# Substitutions in a minibinder against a Rhizobium RelE/ParE family toxin

The target was a type II toxin-antitoxin system toxin of the RelE/ParE family from Rhizobium, possibly a single domain of it. Its site combined hydrophobic strand residues with basic side chains on the neighbouring helix and loops. The binder was a 71-residue minibinder that engaged it through helices 2 and 3.

Target sequence: MKLRYTQRAAHELDEISLYFLDHNPRAGEDFFAALDLLFSHLKIMPALGRSTKVANVRVLVVPRYPYRIFYLAEANTISILSVFHTARDPGTAPAD

Starting binder: MIPALIKLYDETIAEINALRKDPAKLTKAAFDKLADKAADAIRRLRAAGADESMVIQKIIKVDRLWGSFGQ

Co-folded model of the target and the binder:
Amino acid sequence: MKLRYTQRAAHELDEISLYFLDHNPRAGEDFFAALDLLFSHLKIMPALGRSTKVANVRVLVVPRYPYRIFYLAEANTISILSVFHTARDPGTAPAD
Amino acid sequence: MIPALIKLYDETIAEINALRKDPAKLTKAAFDKLADKAADAIRRLRAAGADESMVIQKIIKVDRLWGSFGQ
């Protein structure tokens, strides 16, 4: 099982890293350690997150952190689609 | 076909929002049907090679609306 990041997810993780470095570097270390462990579990159990209405797209919450991970689970690949703080949900834009 | 699929998604989102404002018509079945229609539009956008970040944003929006059902 391979794990990859979309450009969106990679950019979001870089921004999260910079945020933690500026505000709380120790919490950042703990967050990314938790994230690495979560991703290792995801490779073993792709159905770990809850399902969404979009086929093969699932959602996880990072343990102890209010961050959501949207990911696509396919036959041999986990694609991390987006990682964001739940208070900063990008789906809430009022673009009707 | 991508512009047409974006329009279909946007119209479906508008229908979901209109449904949420009408408690007499707001049922799980009606909501599920519209959410499934939006998800199908997203699936078709992905298959057509639409911009990945745009597709992801639409996925998140549908999930947020779905999670807010009954609020």
């Amino acid at each position: 099982m391979k794990l990859r990041y979309t450009q969106r997810a990679a950019h979001e993780l870089d921004e999260i890293s910079l945020y933690f470095l500026d505000h709380n570097p120790r919490a950042g270390e703990d967050f990314f350690a938790a994230l690495d462990l979560l991703f290792s579990h995801l490779k073993i159990m792709p159905a770990l997150g809850r399902s969404t209405k979009v086929a093969n797209v699932r959602v996880l919450v990072v343990p102890r952190y209010p961050y959501r991970i949207f990911y696509l689970a396919e036959a041999n690949t986990i694609s991390i689609l987006s990682v964001f703080h739940t208070a900063r949900d990008p789906g809430t834009a009022p673009a009707d | 076909m991508i512009p047409a699929l974006i329009k279909l998604y946007d119209e479906t989102i508008a229908e979901i929002n209109a449904l949420r404002k009408d408690p007499a018509k707001l049922t799980k079945a009606a909501f599920d049907k519209l959410a499934d229609k939006a998800a199908d539009a997203i699936r078709r956008l992905r298959a057509a090679g639409a911009d990945e970040s745009m597709v992801i944003q639409k996925i998140i929006k549908v999930d947020r609306l779905w999670g807010s059902f009954g609020q």

All structures and outcomes here are model predictions, not experimental results. Each round modified the reference, meaning the best design so far, and was compared with it. Substitutions always refer to the binder.

## Round 1

Variant A39G/I56F was annotated as affinity-lowering in the prediction. G39 only grazed target K53 and V54, which alanine had rested against. F56 exchanged target T6 for F70 and S82, and binder S53 lost its backbone hydrogen bond to target R8. Either the trimming or the added bulk may have spoiled the fit.

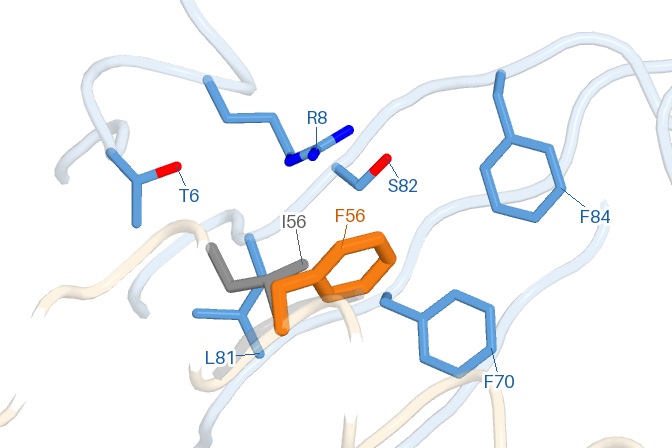
I56F near target T6, R8, F70 and L81, with the old side chain gray, the new orange and the target's residues blue. Each close-up shows one of several predicted models, with close polar atoms joined by dashes; the text goes by what most predictions agree on, which may be fewer bonds.

## Round 2

The R46S/K61L variant's predicted grip was far looser than before, and it could not be placed reliably. R46 had only brushed target L72 and E74, and K61 target G91, so the contacts did not explain the loss.

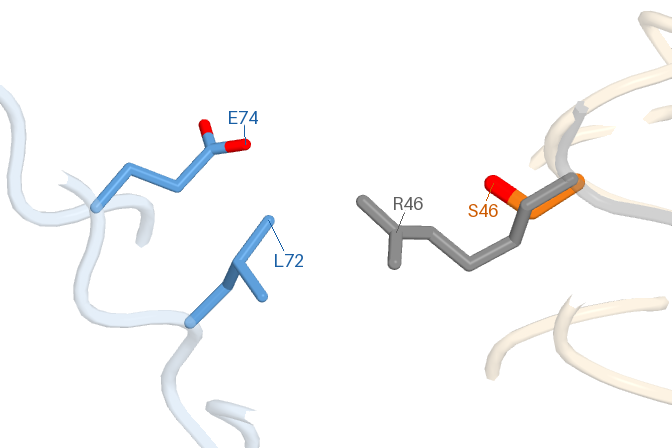
R46S, laid onto the reference pose, with target L72 and E74.

## Round 3

The Q57R/K61D form was predicted to grip about as tightly as the reference, which was retained. Both original residues were peripheral. R57 approached the like-charged target R8 and D61 made no lasting contact, apparently at little net cost.

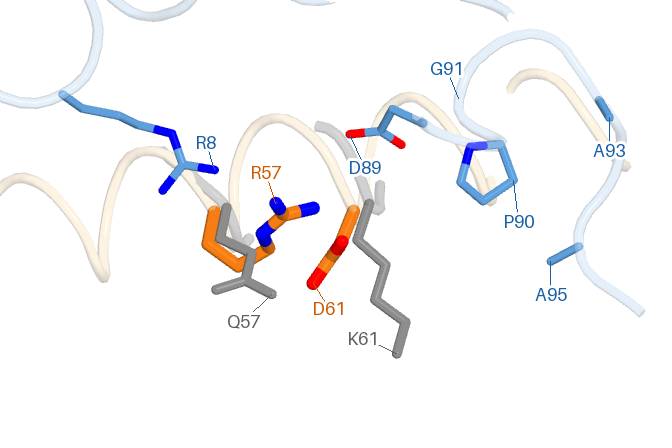
Q57R and K61D with target R8, P90 and G91.

## Round 4

Owing to S53D/Q57K, the modelled complex weakened greatly. The binder adopted a different pose: position 53 gave up its hydrogen bonds to target R8 and lay against target K53 and V54, while K57 also met V54. Neither substitution could be blamed separately.

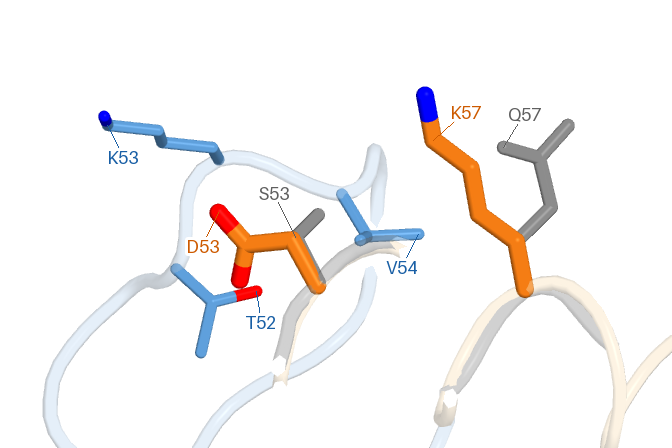
S53D and Q57K with target T52, K53 and V54, the old binder laid onto the new pose.

## Round 5

When I59L/W66D was assessed, the binder fell far below the reference in the prediction, with no dependable placement. I59 had nestled among target V54, V57 and F70, and W66 against target K53. Reshaping the former or removing the latter's ring probably cost nonpolar contact.

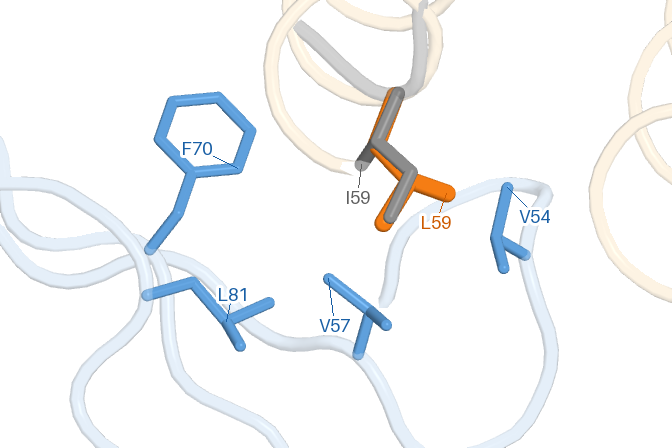
I59L, laid onto the reference pose, with target V54, V57, F70 and L81.

## Round 6

Variant I42E/I60V was predicted to be strongly affinity-lowering. I42 had covered target V54, and I60 target F70, F84 and P90. In an altered pose, E42 paired with target R8 near the like-charged E12, and V60 met target L81. Charging one hydrophobic contact and shrinking another plausibly undermined the original arrangement.

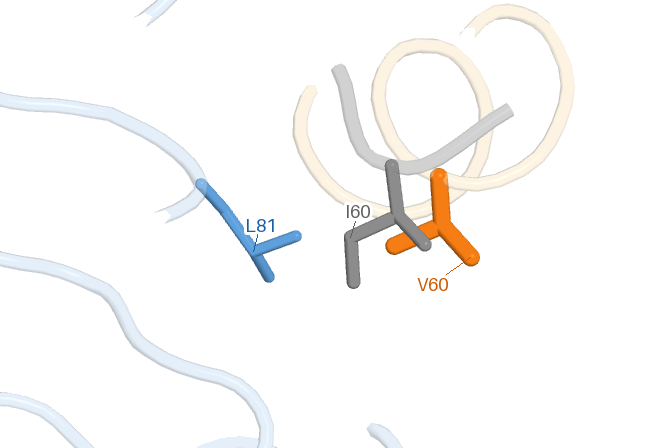
I60V with target L81, the old binder laid onto the new pose.

## Round 7

The K61Y/G67E variant's predicted grip was tighter than before, and it became the reference. Y61 lay against target G91 and A93, where lysine had scarcely reached G91. E67 formed salt bridges with target R50 and R68, where glycine had made no stable contact, and binder W66 gained target T52. Both substitutions extended the interface, so either may have helped.

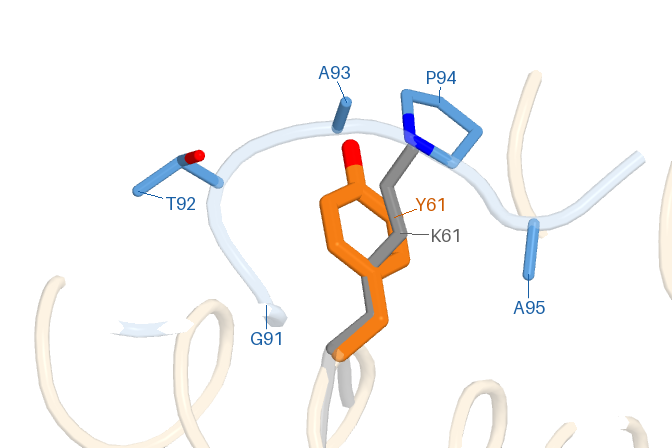
K61Y with the target segment G91 to A95.

## Round 8

The A35V/E67K form was predicted to grip far less tightly, and its position was uncertain. A35 had rested against target K53. Lysine at 67 replaced the acid that had paired with target R50 and R68, making repulsion a plausible cause.

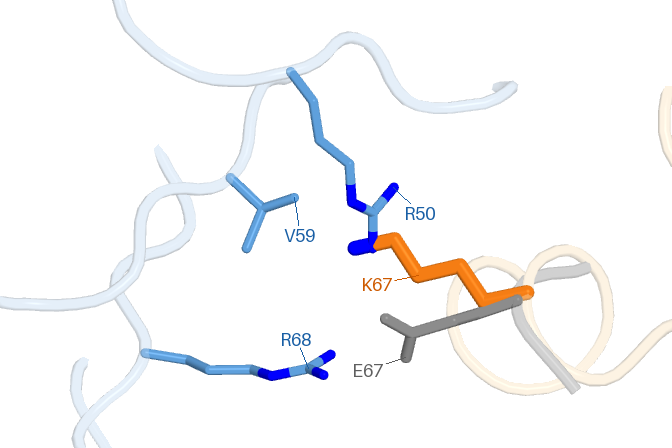
E67K, laid onto the reference pose, with target R50, V59 and R68.

## Round 9

Owing to A35I/S53D, the modelled complex strengthened, and both substitutions were carried forward. I35 kept alanine's contact with target K53, while D53 turned a hydrogen bond to target R8 into a salt bridge. This came despite binder D32 losing target K53 and I60 losing target P90. S53D had fared differently in round 4, suggesting that its context mattered.

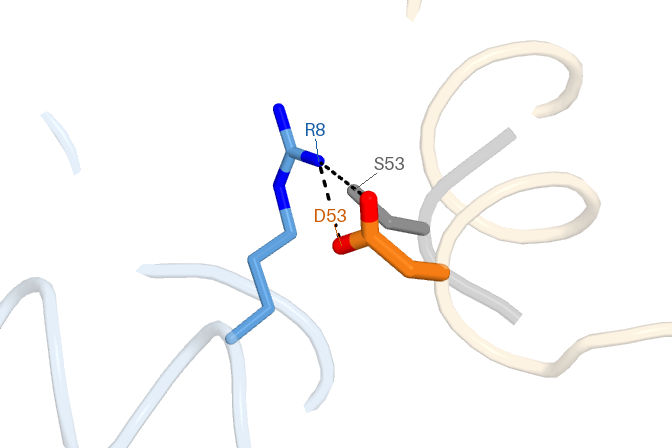
S53D with target R8.

## Round 10

On assessment, D36N/D63E underperformed the reference in the prediction. N36 reduced a salt bridge with target K53 to a hydrogen bond, although binder D32 regained its pairing there. E63 kept target R50 and F70 and added T52. The lost charge or the longer acid may have been responsible.

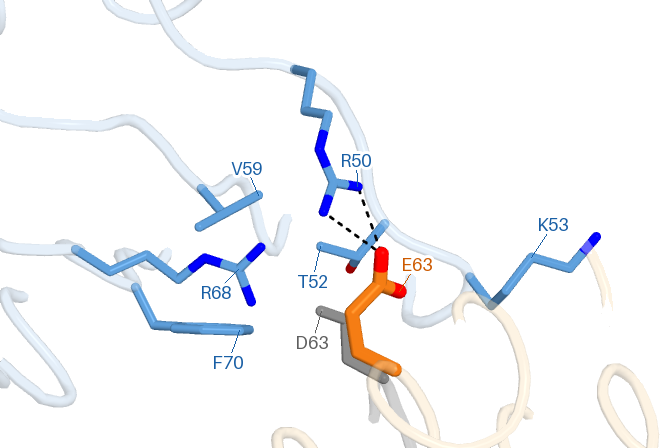
D63E with target R50, T52 and F70.

## Round 11

Variant E52M/D63R was annotated as sharply lowering predicted affinity, and no trustworthy pose emerged. E52 had paired with target R4, and D63 with target R50. Both acids were removed, and an arginine facing R50 would be expected to repel it.

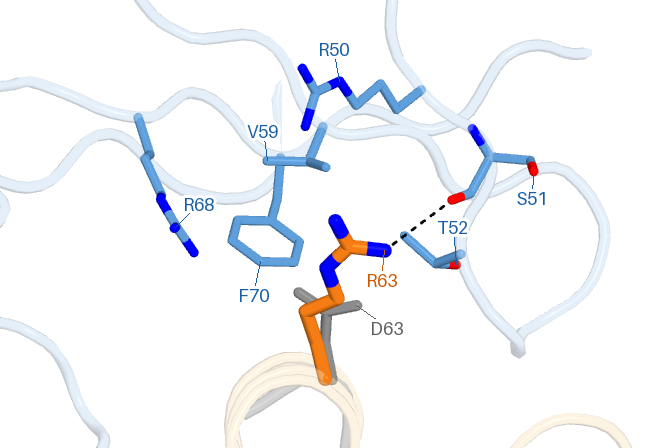
D63R with target R50, R68 and F70.

## Round 12

The I56T/I60L variant's predicted grip was much looser than before. The smaller, polar T56 kept target R8 and L81 but lost T6. L60 added target S82 and P90 to F70 and F84, so wider contact did not ensure a better fit.

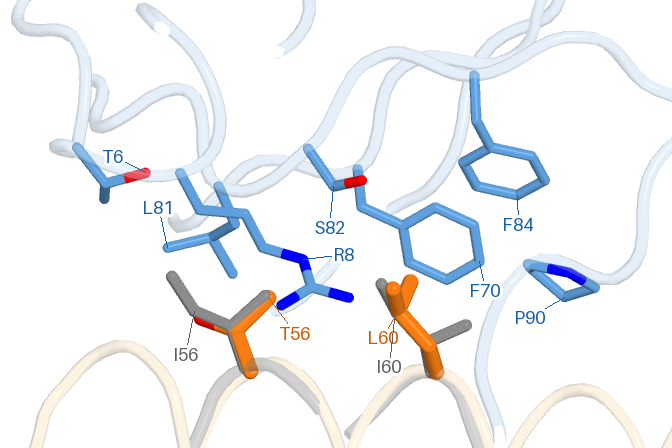
I56T and I60L with target T6, R8, F70, L81 and F84.

## Round 13

The D63E/E67K form was predicted to grip far less tightly. E63 still paired with target R50, but K67 traded salt bridges to target R50 and R68 for a like-charge approach to R50. Binder I60 also lost target F84. Together with round 8, this suggested that a positive charge suited position 67 poorly.

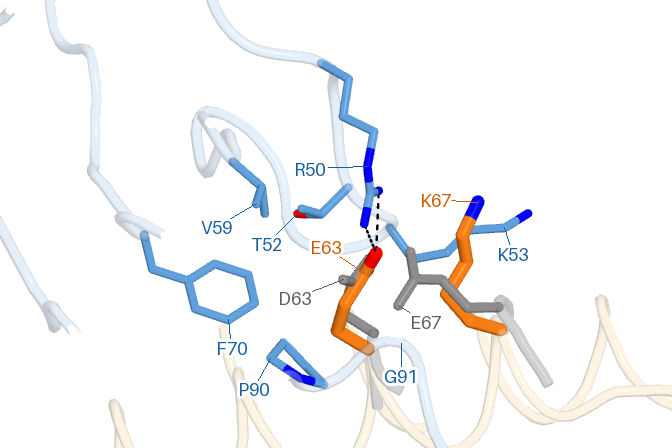
D63E and E67K with target R50, T52 and F70.

## Round 14

Owing to A39E/E52Q, the modelled complex weakened markedly. Q52 kept target T6 but lost the salt bridge to R4. E39 stayed against target K53 and V54 without forming one. Binder I42 lost target V54 and I59 lost target F70, possibly because the larger residue at 39 held the helices away.

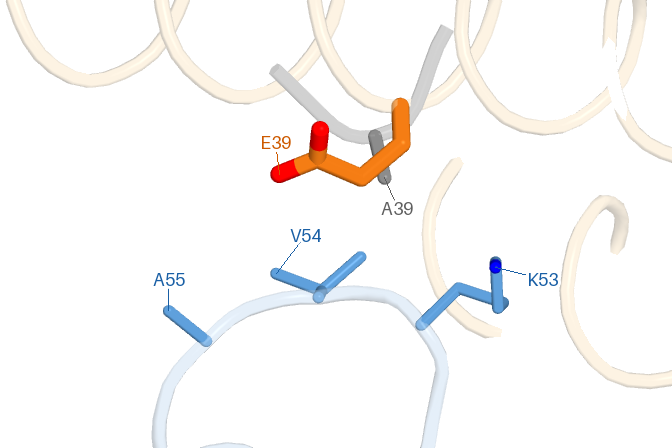
A39E with target K53, V54 and A55.

## Round 15

Assessed next, E52K/D63P greatly underperformed the reference in the prediction. The pose shifted, K52 paired with target E74 instead of R4, and binder A39 and I42 left target V54. P63 touched target T52, V57 and F70 but could not pair with R50, and proline may also have distorted helix 3.

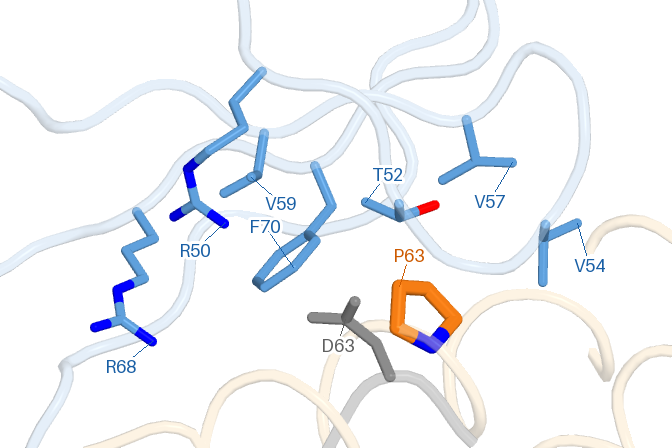
D63P with target R50, T52, V57 and F70.

## Round 16

Variant Q57D/R64S was annotated as roughly preserving predicted affinity, and was not adopted. D57 formed a salt bridge with target R8, which glutamine had only skimmed. S64 lost arginine's bridge to target D89 and touched P90 instead. The changes may have offset each other.

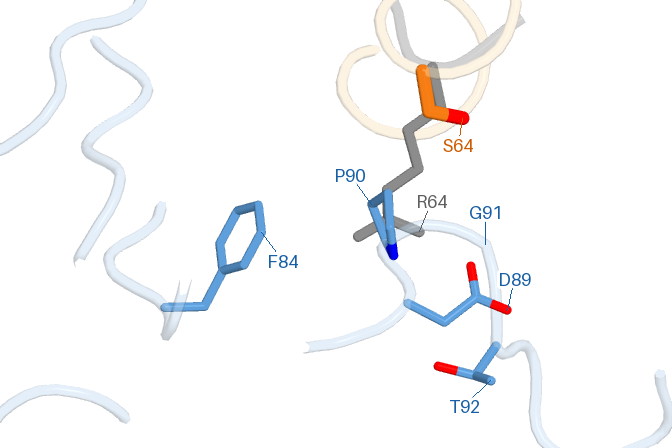
R64S with target D89 and P90.

## Round 17

The A39L/D53Y variant's predicted grip was far looser than before. Y53 lay against target R8 and hydrogen-bonded to its backbone, but lacked aspartate's salt bridge. L39 kept target K53 and V54, yet binder I42 lost V54 as in round 14, again suggesting crowding. Salt bridges from binder R46 and E52 to target E74 and R4, respectively, also disappeared.

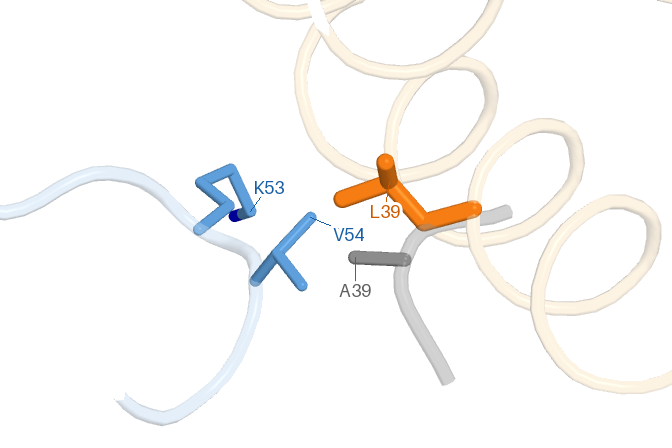
A39L with target K53 and V54.

## Round 18

The E52Y/I60L form was predicted to grip less tightly. Y52 kept target T6 but could not form the salt bridge to R4. L60 again reached target S82 and P90, while binder I59 lost target F70. Charge or side-chain shape could have accounted for the decline.

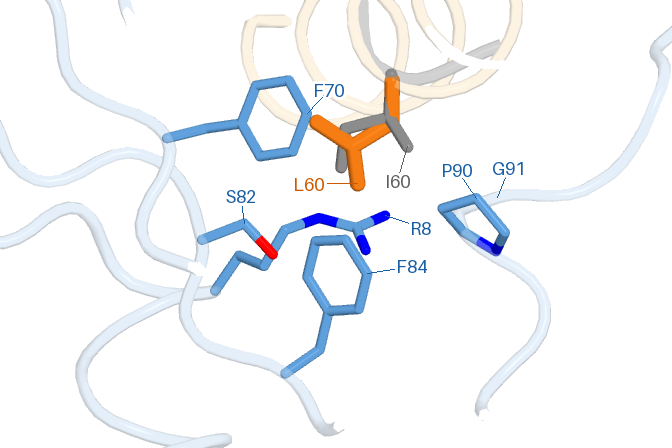
I60L with target F70, S82, F84 and P90.

## Round 19

Owing to R43S/E67M, the modelled complex strengthened, and this variant became the reference. S43 lightly touched target V54 and A55, where arginine had held no persistent contact. M67 stayed against target R50 but gave up the salt bridges to R50 and R68, so an acid was not essential there. The contacts did not explain the gain, although removing a positive charge near a basic surface may have helped.

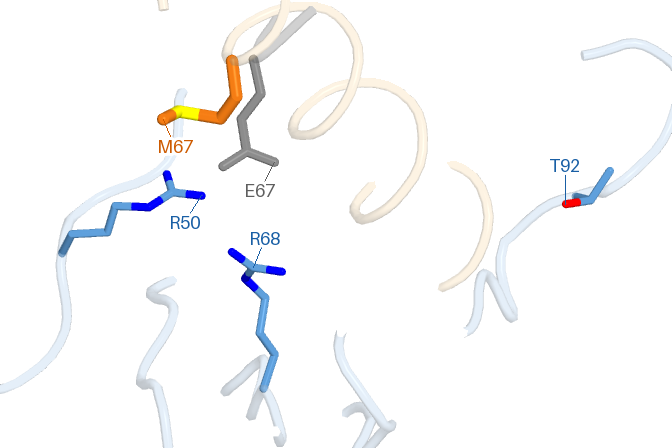
E67M with target R50, R68 and T92.

## The best design

The round 19 variant was best overall, with a confidently modelled interface and predicted binding far better than at the start. It carried A35I, R43S, S53D, K61Y and G67M.

Final binder: MIPALIKLYDETIAEINALRKDPAKLTKAAFDKLIDKAADAISRLRAAGADEDMVIQKIIYVDRLWMSFGQ

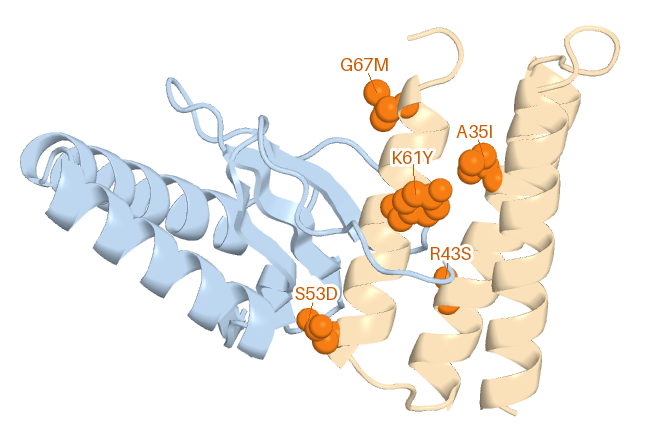
The final complex, with the target pale blue, the binder pale orange and side chains differing from the start as orange spheres.

## What the target wants

Because substitutions came in pairs, these preferences are inferences. The predictions favored a hydrophobic centre, with binder I56, I59 and I60 covering target L81, V57, F70 and F84, and I42 on target V54. Even conservative replacements of these isoleucines appeared only in poorer variants. Alanine at binder position 39 was preferred to smaller or larger residues, while binder I35 and W66 lay against target K53.

Around this centre, the predictions favored acids facing the target's basic residues: binder D36 with K53, E52 with R4, D53 with R8, and D63 with R50. Binder R46 paired with target E74, and R64 with target D89, although the latter seemed replaceable. Binder positions 57 and 61 appeared more tolerant, and 67 accepted glutamate or methionine.

The predictions argued against positive charge at binder positions 52, 63 and 67, removing or lengthening the acid at 63, neutralizing 52, and placing polar residues in the hydrophobic centre.